The target was a pyridoxamine 5'-phosphate oxidase family protein from Streptosporangiaceae.

Target sequence: MMELSDLEGLRLVSVTAALFTHRSDAPELLHVWLRLETTTVVVRDTADWALRITPDEPEESYAMEELGSRVDIVPAPAEVPFVRHVGERLVRVTKGFDAEDPARWVEAEFVFETGRVIAEAFGGDLRLSRGPG

Starting nanobody, numbered sequentially along the chain: EVQLVESGGGLVQTGGSLRLSCTASGSISSFAVIGWYRQVPGTQYELVAGILSNGGINYEDSVKGRFTISRDNAKNTLYLQMNSLKPEDTGMYYCAGWDKFAQSTSWGQGTQVTVSS

Predicted structure:
């Protein structure tokens, strides 16, 4: 069973994204995989609006031709906040819980050597942002 | 798996209006995209209008200005208001979407729209 503290001290090697595209619209981020020195984890949200971080490997790209949609599995675009921390060690990972449902894990703060990334499950979406400081 | 059920089709004269509804058995916010597709027998499905989870909306060119897609997340319902209907709008209309959590496509059974001269 993996604990988030098991990731601490590991170097971030690469970031892979699952991007959803419908017709000619801009791609929408679904989730990301963080490849660390000894393990790979997926960072994703769930249908019950919780955050999940578990061991997992990137899948293959696929299309839903009848809808004009596809999911591309690609190296994460530079806009994904984790990308700037490739090569850095993960110093600390902490969980954040919903204020109205304290058992529901909704946030993780990833502290890297040069900055922080916040992952949030919010309203059916995964949100990634740079943290303060 | 979220199921989709359409209603509101029927027979209408050219220039008339119809409002289609699509009710989901679960949260409509699970769909990365949900929309209306139509088919005339013997043809491919054509996207009529779609709405993305971020609120982005697409219309097929021939319906722009005449059709309006909308959703009510509290009621888990998707709507298509169809105005100024033309005979070429005749077809079977399907509500369909891709559930990003189940990673599966859902299709309704369809509702017939027939526009007479």
């Amino acid at each position: 069973m993996m604990e988030l503290s098991d990731l601490e001290g590991l170097r971030l090697v690469s970031v892979t994204a699952a991007l959803f595209t419908h017709r000619s619209d801009a791609p929408e981020l679904l989730h990301v995989w963080l490849r660390l020195e000894t393990t790979t984890v997926v960072v994703r949200d769930t249908a019950d609006w919780a955050l999940r971080i578990t061991p997992d490997e990137p899948e293959e790209s696929y299309a839903m031709e009848e809808l004009g949609s596809r999911v591309d599995i690609v190296p994460a675009p530079a806009e994904v906040p984790f990308v700037r921390h490739v090569g850095e060690r993960l110093v600390r990972v902490t969980k954040g819980f919903d204020a109205e449902d304290p058992a529901r894990w909704v946030e993780a703060e990833f502290v890297f050597e040069t900055g922080r990334v916040i992952a949030e499950a919010f309203g059916g979406d995964l949100r990634l942002s740079r943290g303060p400081g | 798996e979220v199921q989709l059920v359409e209603s509101g089709g029927g027979l209408v004269q050219t220039g008339g209006s119809l409002r289609l509804s699509c009710t989901a058995s679960g949260s409509i916010s699970s769909f990365a995209v949900i929309g209306w597709y139509r088919q005339v027998p013997g043809t491919q499905y054509e996207l009529v209008a779609g709405i993305l989870s971020n609120g982005g909306i697409n219309y097929e060119d021939s319906v722009k200005g005449r059709f309006t897609i909308s959703r009510d997340n509290a009621k888990n319902t998707l709507y298509l208001q169809m105005n100024s209907l033309k005979p070429e709008d005749t077809g079977m209309y399907y509500c369909a979407g891709w559930d990003k959590f189940a990673q599966s496509t859902s299709w309704g059974q369809g509702t017939q729209v027939t526009v007479s001269s």

All structures and outcomes here are computed predictions, untested by experiment.

The first variant made two CDR3 edits, W98→Y and F101→Y. W98 had rested against target F20, L30, Y62, M64 and V71, and F101 against target D45, T46, A47 and G124. The pair was computed to be strongly unfavorable, so the starting design remained the reference. No reliable binding pose emerged, perhaps because one or both sites accommodated a hydroxyl poorly.

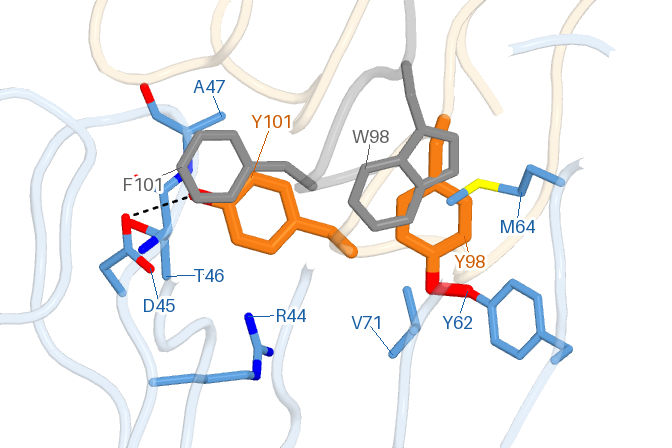
W98→Y and F101→Y, with old side chains gray, new ones orange, and target residues including D45, Y62 and M64 blue. Throughout, dashed lines are the polar contacts of just the one model drawn; some don't hold up in repeat predictions, and the text doesn't count them.

V33→F in CDR1 came with T105→P in CDR3. The valine had touched target F20 and H22, and the threonine target L67. These edits were expected to enhance affinity, and both entered the reference. F33 kept the valine's partners, P105 only grazed L67, and binder L47 replaced L52 against target H22. A larger ring plausibly suited the two aromatic neighbors, though proline may also have stiffened the loop.

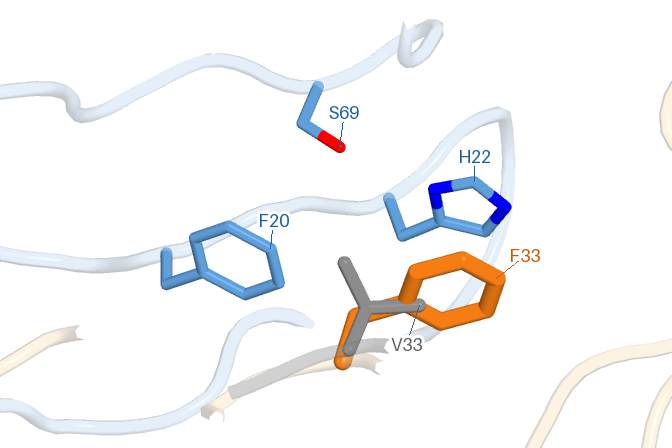
V33→F beside target F20, H22 and S69.

A32→D changed a CDR1 alanine lying on target F20, while W98→F shrank the ring facing the target's hydrophobic patch around L30 and M64. By the model, this variant was far less likely to bind and was dropped. It could not be placed with confidence. Repulsion between the new aspartate and nearby target E28 was one possible cause.

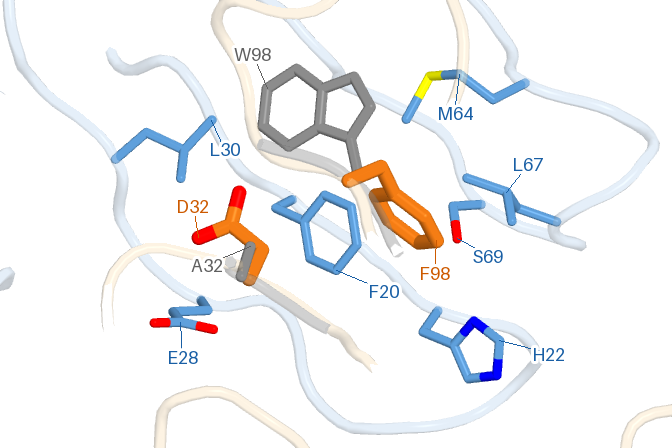
A32→D and W98→F overlaid on the reference pose, near target F20, E28 and M64.

The same alanine on target F20 was next changed by A32→S, alongside G56→T at a CDR2 position with no stable contact. The combination was expected to help and became the reference. S32 stayed on F20 and added a hydrogen bond to target E28, which also gained a salt bridge from binder K100. T56 merely brushed target D25, and binder L47 left target H22. A small donor seemed well matched to E28, although the edits were not separated.

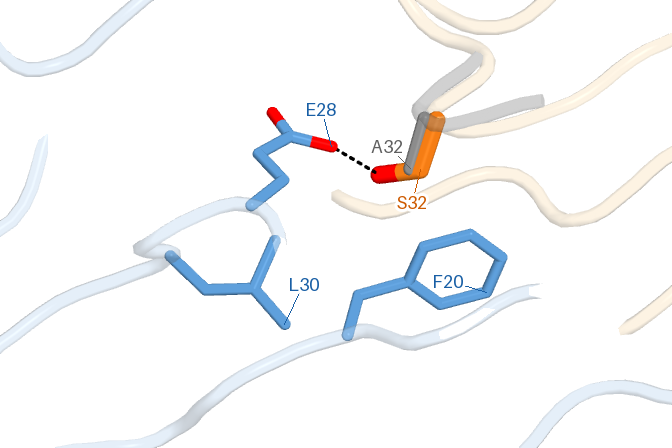
A32→S with target F20, E28 and L30.

S29→G removed a CDR1 side chain that skimmed target W49, G123 and G124, and S53→E replaced a CDR2 serine hydrogen-bonded to target E28. They were expected to reduce affinity sharply and were not kept. No dependable pose was found. Glutamate probably set like charges together, and glycine may have loosened CDR1.

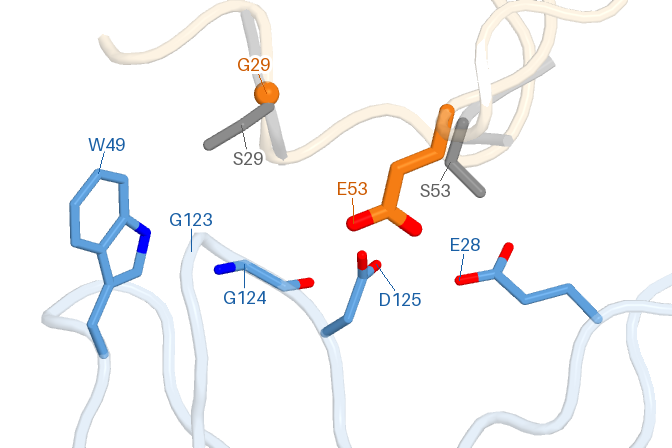
S29→G and S53→E overlaid on the reference pose, near target E28, W49 and G124.

L52→I altered a CDR2 contact with target D25. It was paired with K100→R in CDR3, where lysine had formed salt bridges to target E28 and D125, leaned on L30 and hydrogen-bonded to the G124 backbone. The result was computed to be highly unfavorable, leaving the reference unchanged. The model settled on no clear pose. Arginine preserved the charge, so its bulkier tip or isoleucine's branching may have fitted badly.

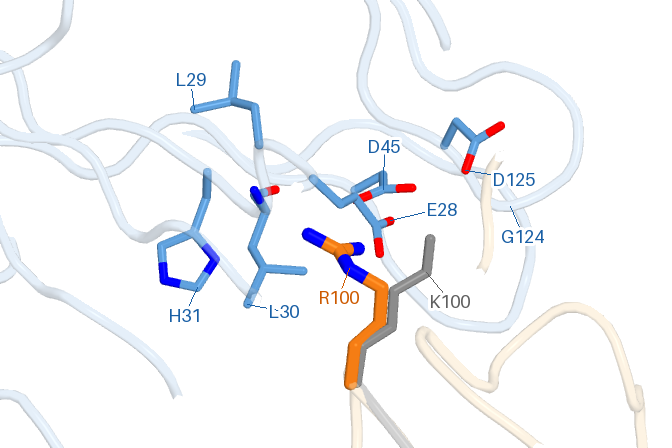
K100→R overlaid on the reference pose, among target E28, L30, G124 and D125.

W98→F returned, now with Q103→M in CDR3. The tryptophan had covered target F20, L30, Y62, M64 and V71, and the glutamine had hydrogen-bonded to target E59. This variant was more likely to bind, by the model, and took over as the reference. F98 held the same patch except Y62. M103 lay against target L30 and H31 and made a backbone hydrogen bond to Y62, while binder P105 reached target M64. The smaller ring and flexible methionine may have shared this surface well, which cast suspicion on A32→D in the earlier pairing.

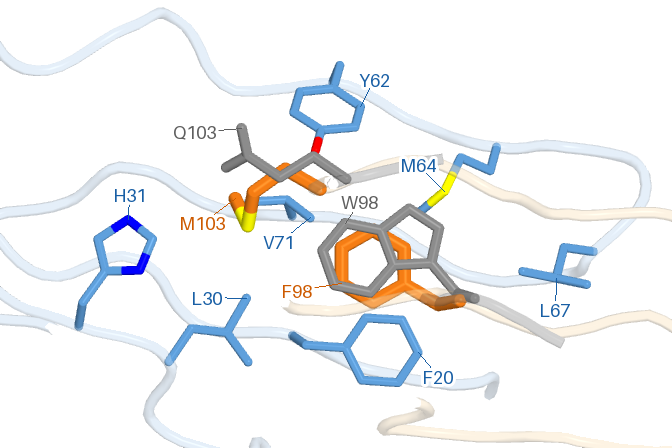
W98→F and Q103→M with target F20, L30, H31, Y62 and M64.

S53→T added a methyl to the serine bonded to target E28, and F98→W enlarged the ring on target F20, L30, M64 and V71. The edits were expected to hurt badly and were discarded. The pose shifted: T53 had no lasting contact, W98 touched only target Y62 and M64, and binder M103 lost its hold on target L30 and Y62. Since earlier references had accommodated tryptophan, the threonine or crowding between W98 and M103 seemed likelier than tryptophan alone.

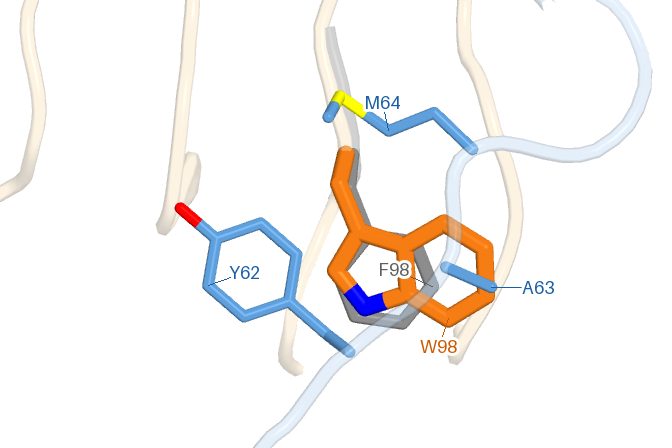
F98→W near target Y62, A63 and M64, with the reference overlaid on the variant's pose.

S32→K replaced the serine contacting target F20 and E28, while G97→N added a side chain where CDR3 lightly met target L67. Together they were computed to be very unfavorable, and the reference stood. With no trustworthy pose, contacts could not explain the result, though space at binder position 97 may have been tight.

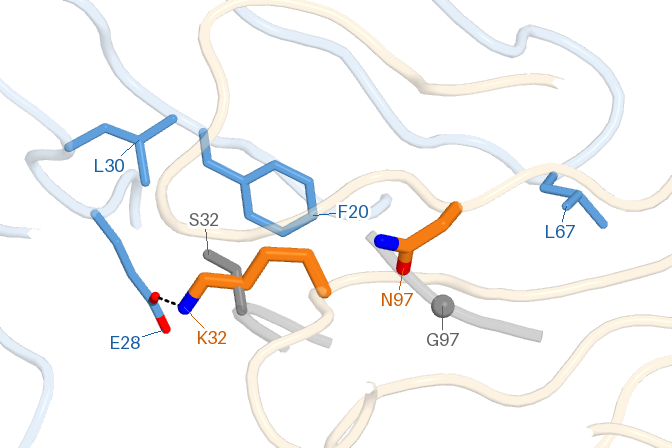
S32→K and G97→N with target F20, E28, L30 and L67.

S32→K, again at the contact with target F20 and E28, was then combined with N58→D, at a CDR2 asparagine hydrogen-bonded to target D25. This pair was expected to reduce affinity and was set aside. K32 formed salt bridges with target E28 and D125, D58 formed one with target R23, and binder N54 bonded to E28. However, binder S53 and K100 both lost E28, and K100 also left target L30. The new lysine apparently competed for partners already in use. That a pose survived here implicated G97→N in the preceding variant.

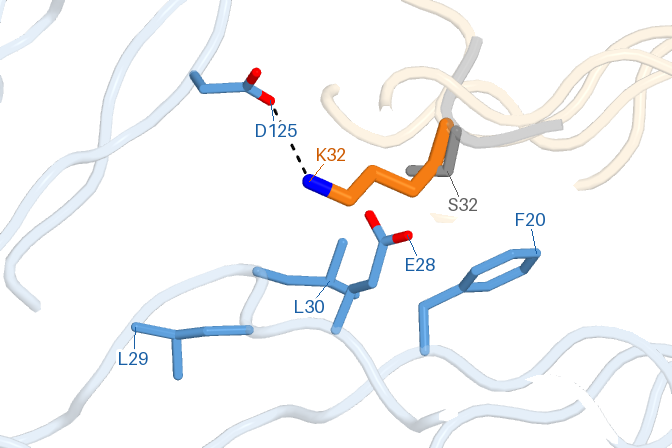
S32→K among target F20, E28, L30 and D125.

F98→M and F101→Q removed two CDR3 rings. F98 had occupied the target's hydrophobic patch, while F101 had lain along target D45, T46, A47 and G124, with a backbone hydrogen bond to R44. The model rated the variant much less likely to bind, and neither edit was retained. Its placement was uncertain, possibly because flexible chains could not replace broad, rigid rings.

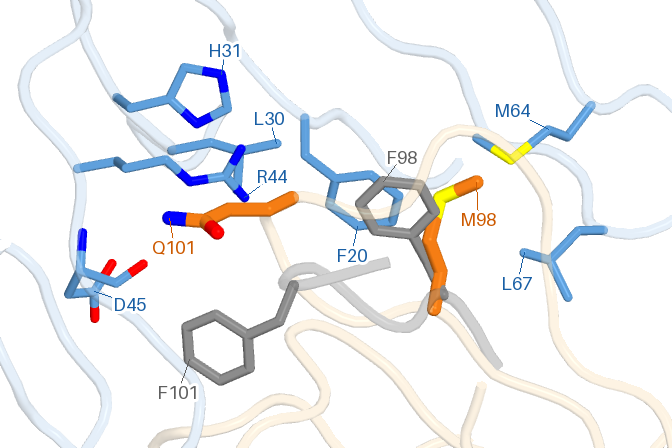
F98→M and F101→Q overlaid on the reference pose, near target F20, R44, D45 and M64.

G97→A added a methyl close to target L67, and F101→L replaced the ring spanning target D45 to A47. A large reduction in affinity was expected, so the reference was kept. The nanobody adopted a different pose in which neither new residue held a steady contact. Either crowding at position 97 or loss of the flat ring could have unseated CDR3.

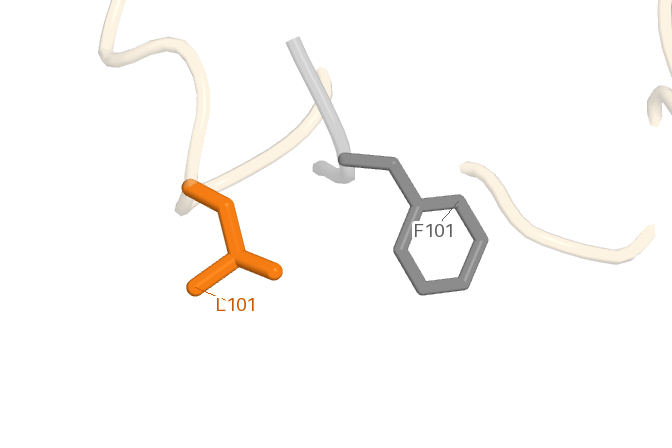
F101→L, with the reference overlaid on the variant's pose and no target residue near enough to draw.

F101→L was also tried with F98→W, changing the rings that met the target's D45 to A47 stretch and hydrophobic patch, respectively. This was computed to be markedly unfavorable and went no further. In an altered pose, W98 lay on target Y62, A63, M64 and L67, and L101 again lacked a stable partner. Leucine looked like a poor substitute, but it was never tested alone.

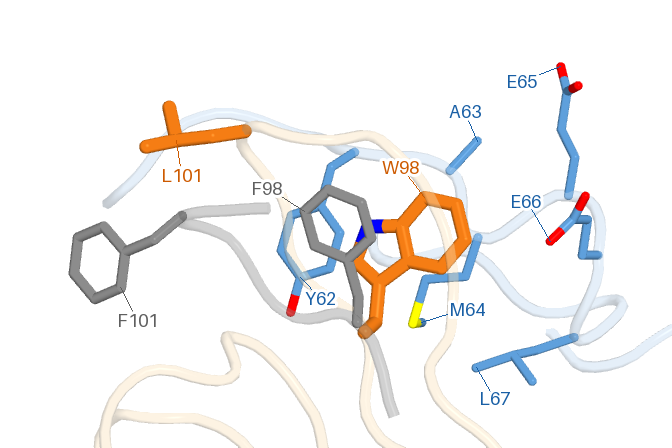
F98→W and F101→L with target Y62, M64 and L67, the reference overlaid on the variant's pose.

A96→W enlarged a CDR3 residue at the edge of target L67, and M103→V shortened the one contacting target L30, H31 and Y62. The edits were expected to hurt severely and were rejected. No convincing complex was predicted. Tryptophan may have lacked room, or valine may have lacked reach.

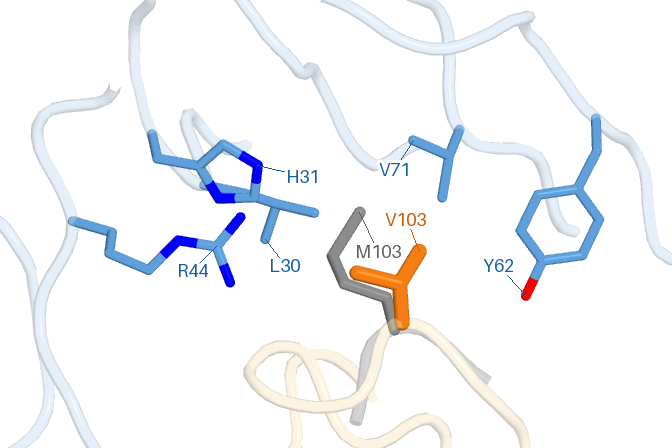
M103→V beside target L30, H31 and Y62.

S32→A and M103→Q restored two starting residues, where serine had engaged target F20 and E28 and methionine target L30, H31 and Y62. The variant was less likely to bind than the reference, by the model. A32 kept F20 but lost the E28 hydrogen bond, and Q103 made only glancing contacts. This suggested that the serine's hydroxyl, the methionine's packing or both had been useful.

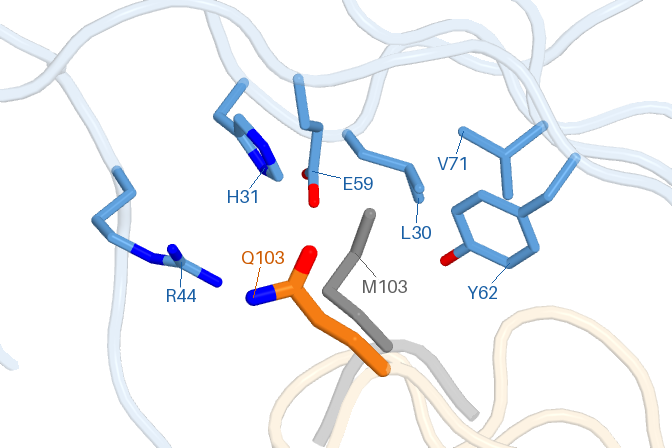
M103→Q with target L30, H31, E59 and Y62.

The best design overall carried A32→S, V33→F, G56→T, W98→F, Q103→M and T105→P. It had a confidently predicted interface and was computed to be far more favorable than the start.

Final sequence: EVQLVESGGGLVQTGGSLRLSCTASGSISSFSFIGWYRQVPGTQYELVAGILSNGTINYEDSVKGRFTISRDNAKNTLYLQMNSLKPEDTGMYYCAGFDKFAMSPSWGQGTQVTVSS

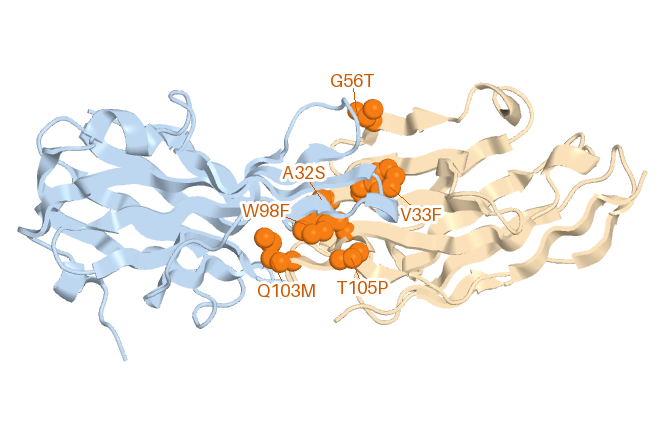
The final complex, with the target pale blue, the binder pale orange and side chains that differ from the start as orange spheres.

The predictions favored a nonpolar CDR3 face, with F98 on target F20, L30, M64 and V71, M103 on target L30 and H31, P105 on target M64, and F101 along target D45 to A47. In CDR1, they favored an aromatic F33 against target F20 and H22. The target's acidic residues were best met by small donors and one lysine: binder S32 and S53 at E28, N58 at D25, and K100 between E28 and D125. Framework Y37, Y45 and W107 covered target E66 and L67, and L47 met target R23, though none was varied.

The predictions disfavored variants with charges at binder positions 32 or 53, added bulk at 96 or 97, arginine at 100, replacements for F101, or W98 alongside M103. Because every edit came paired with another, these preferences for individual positions remained inferences.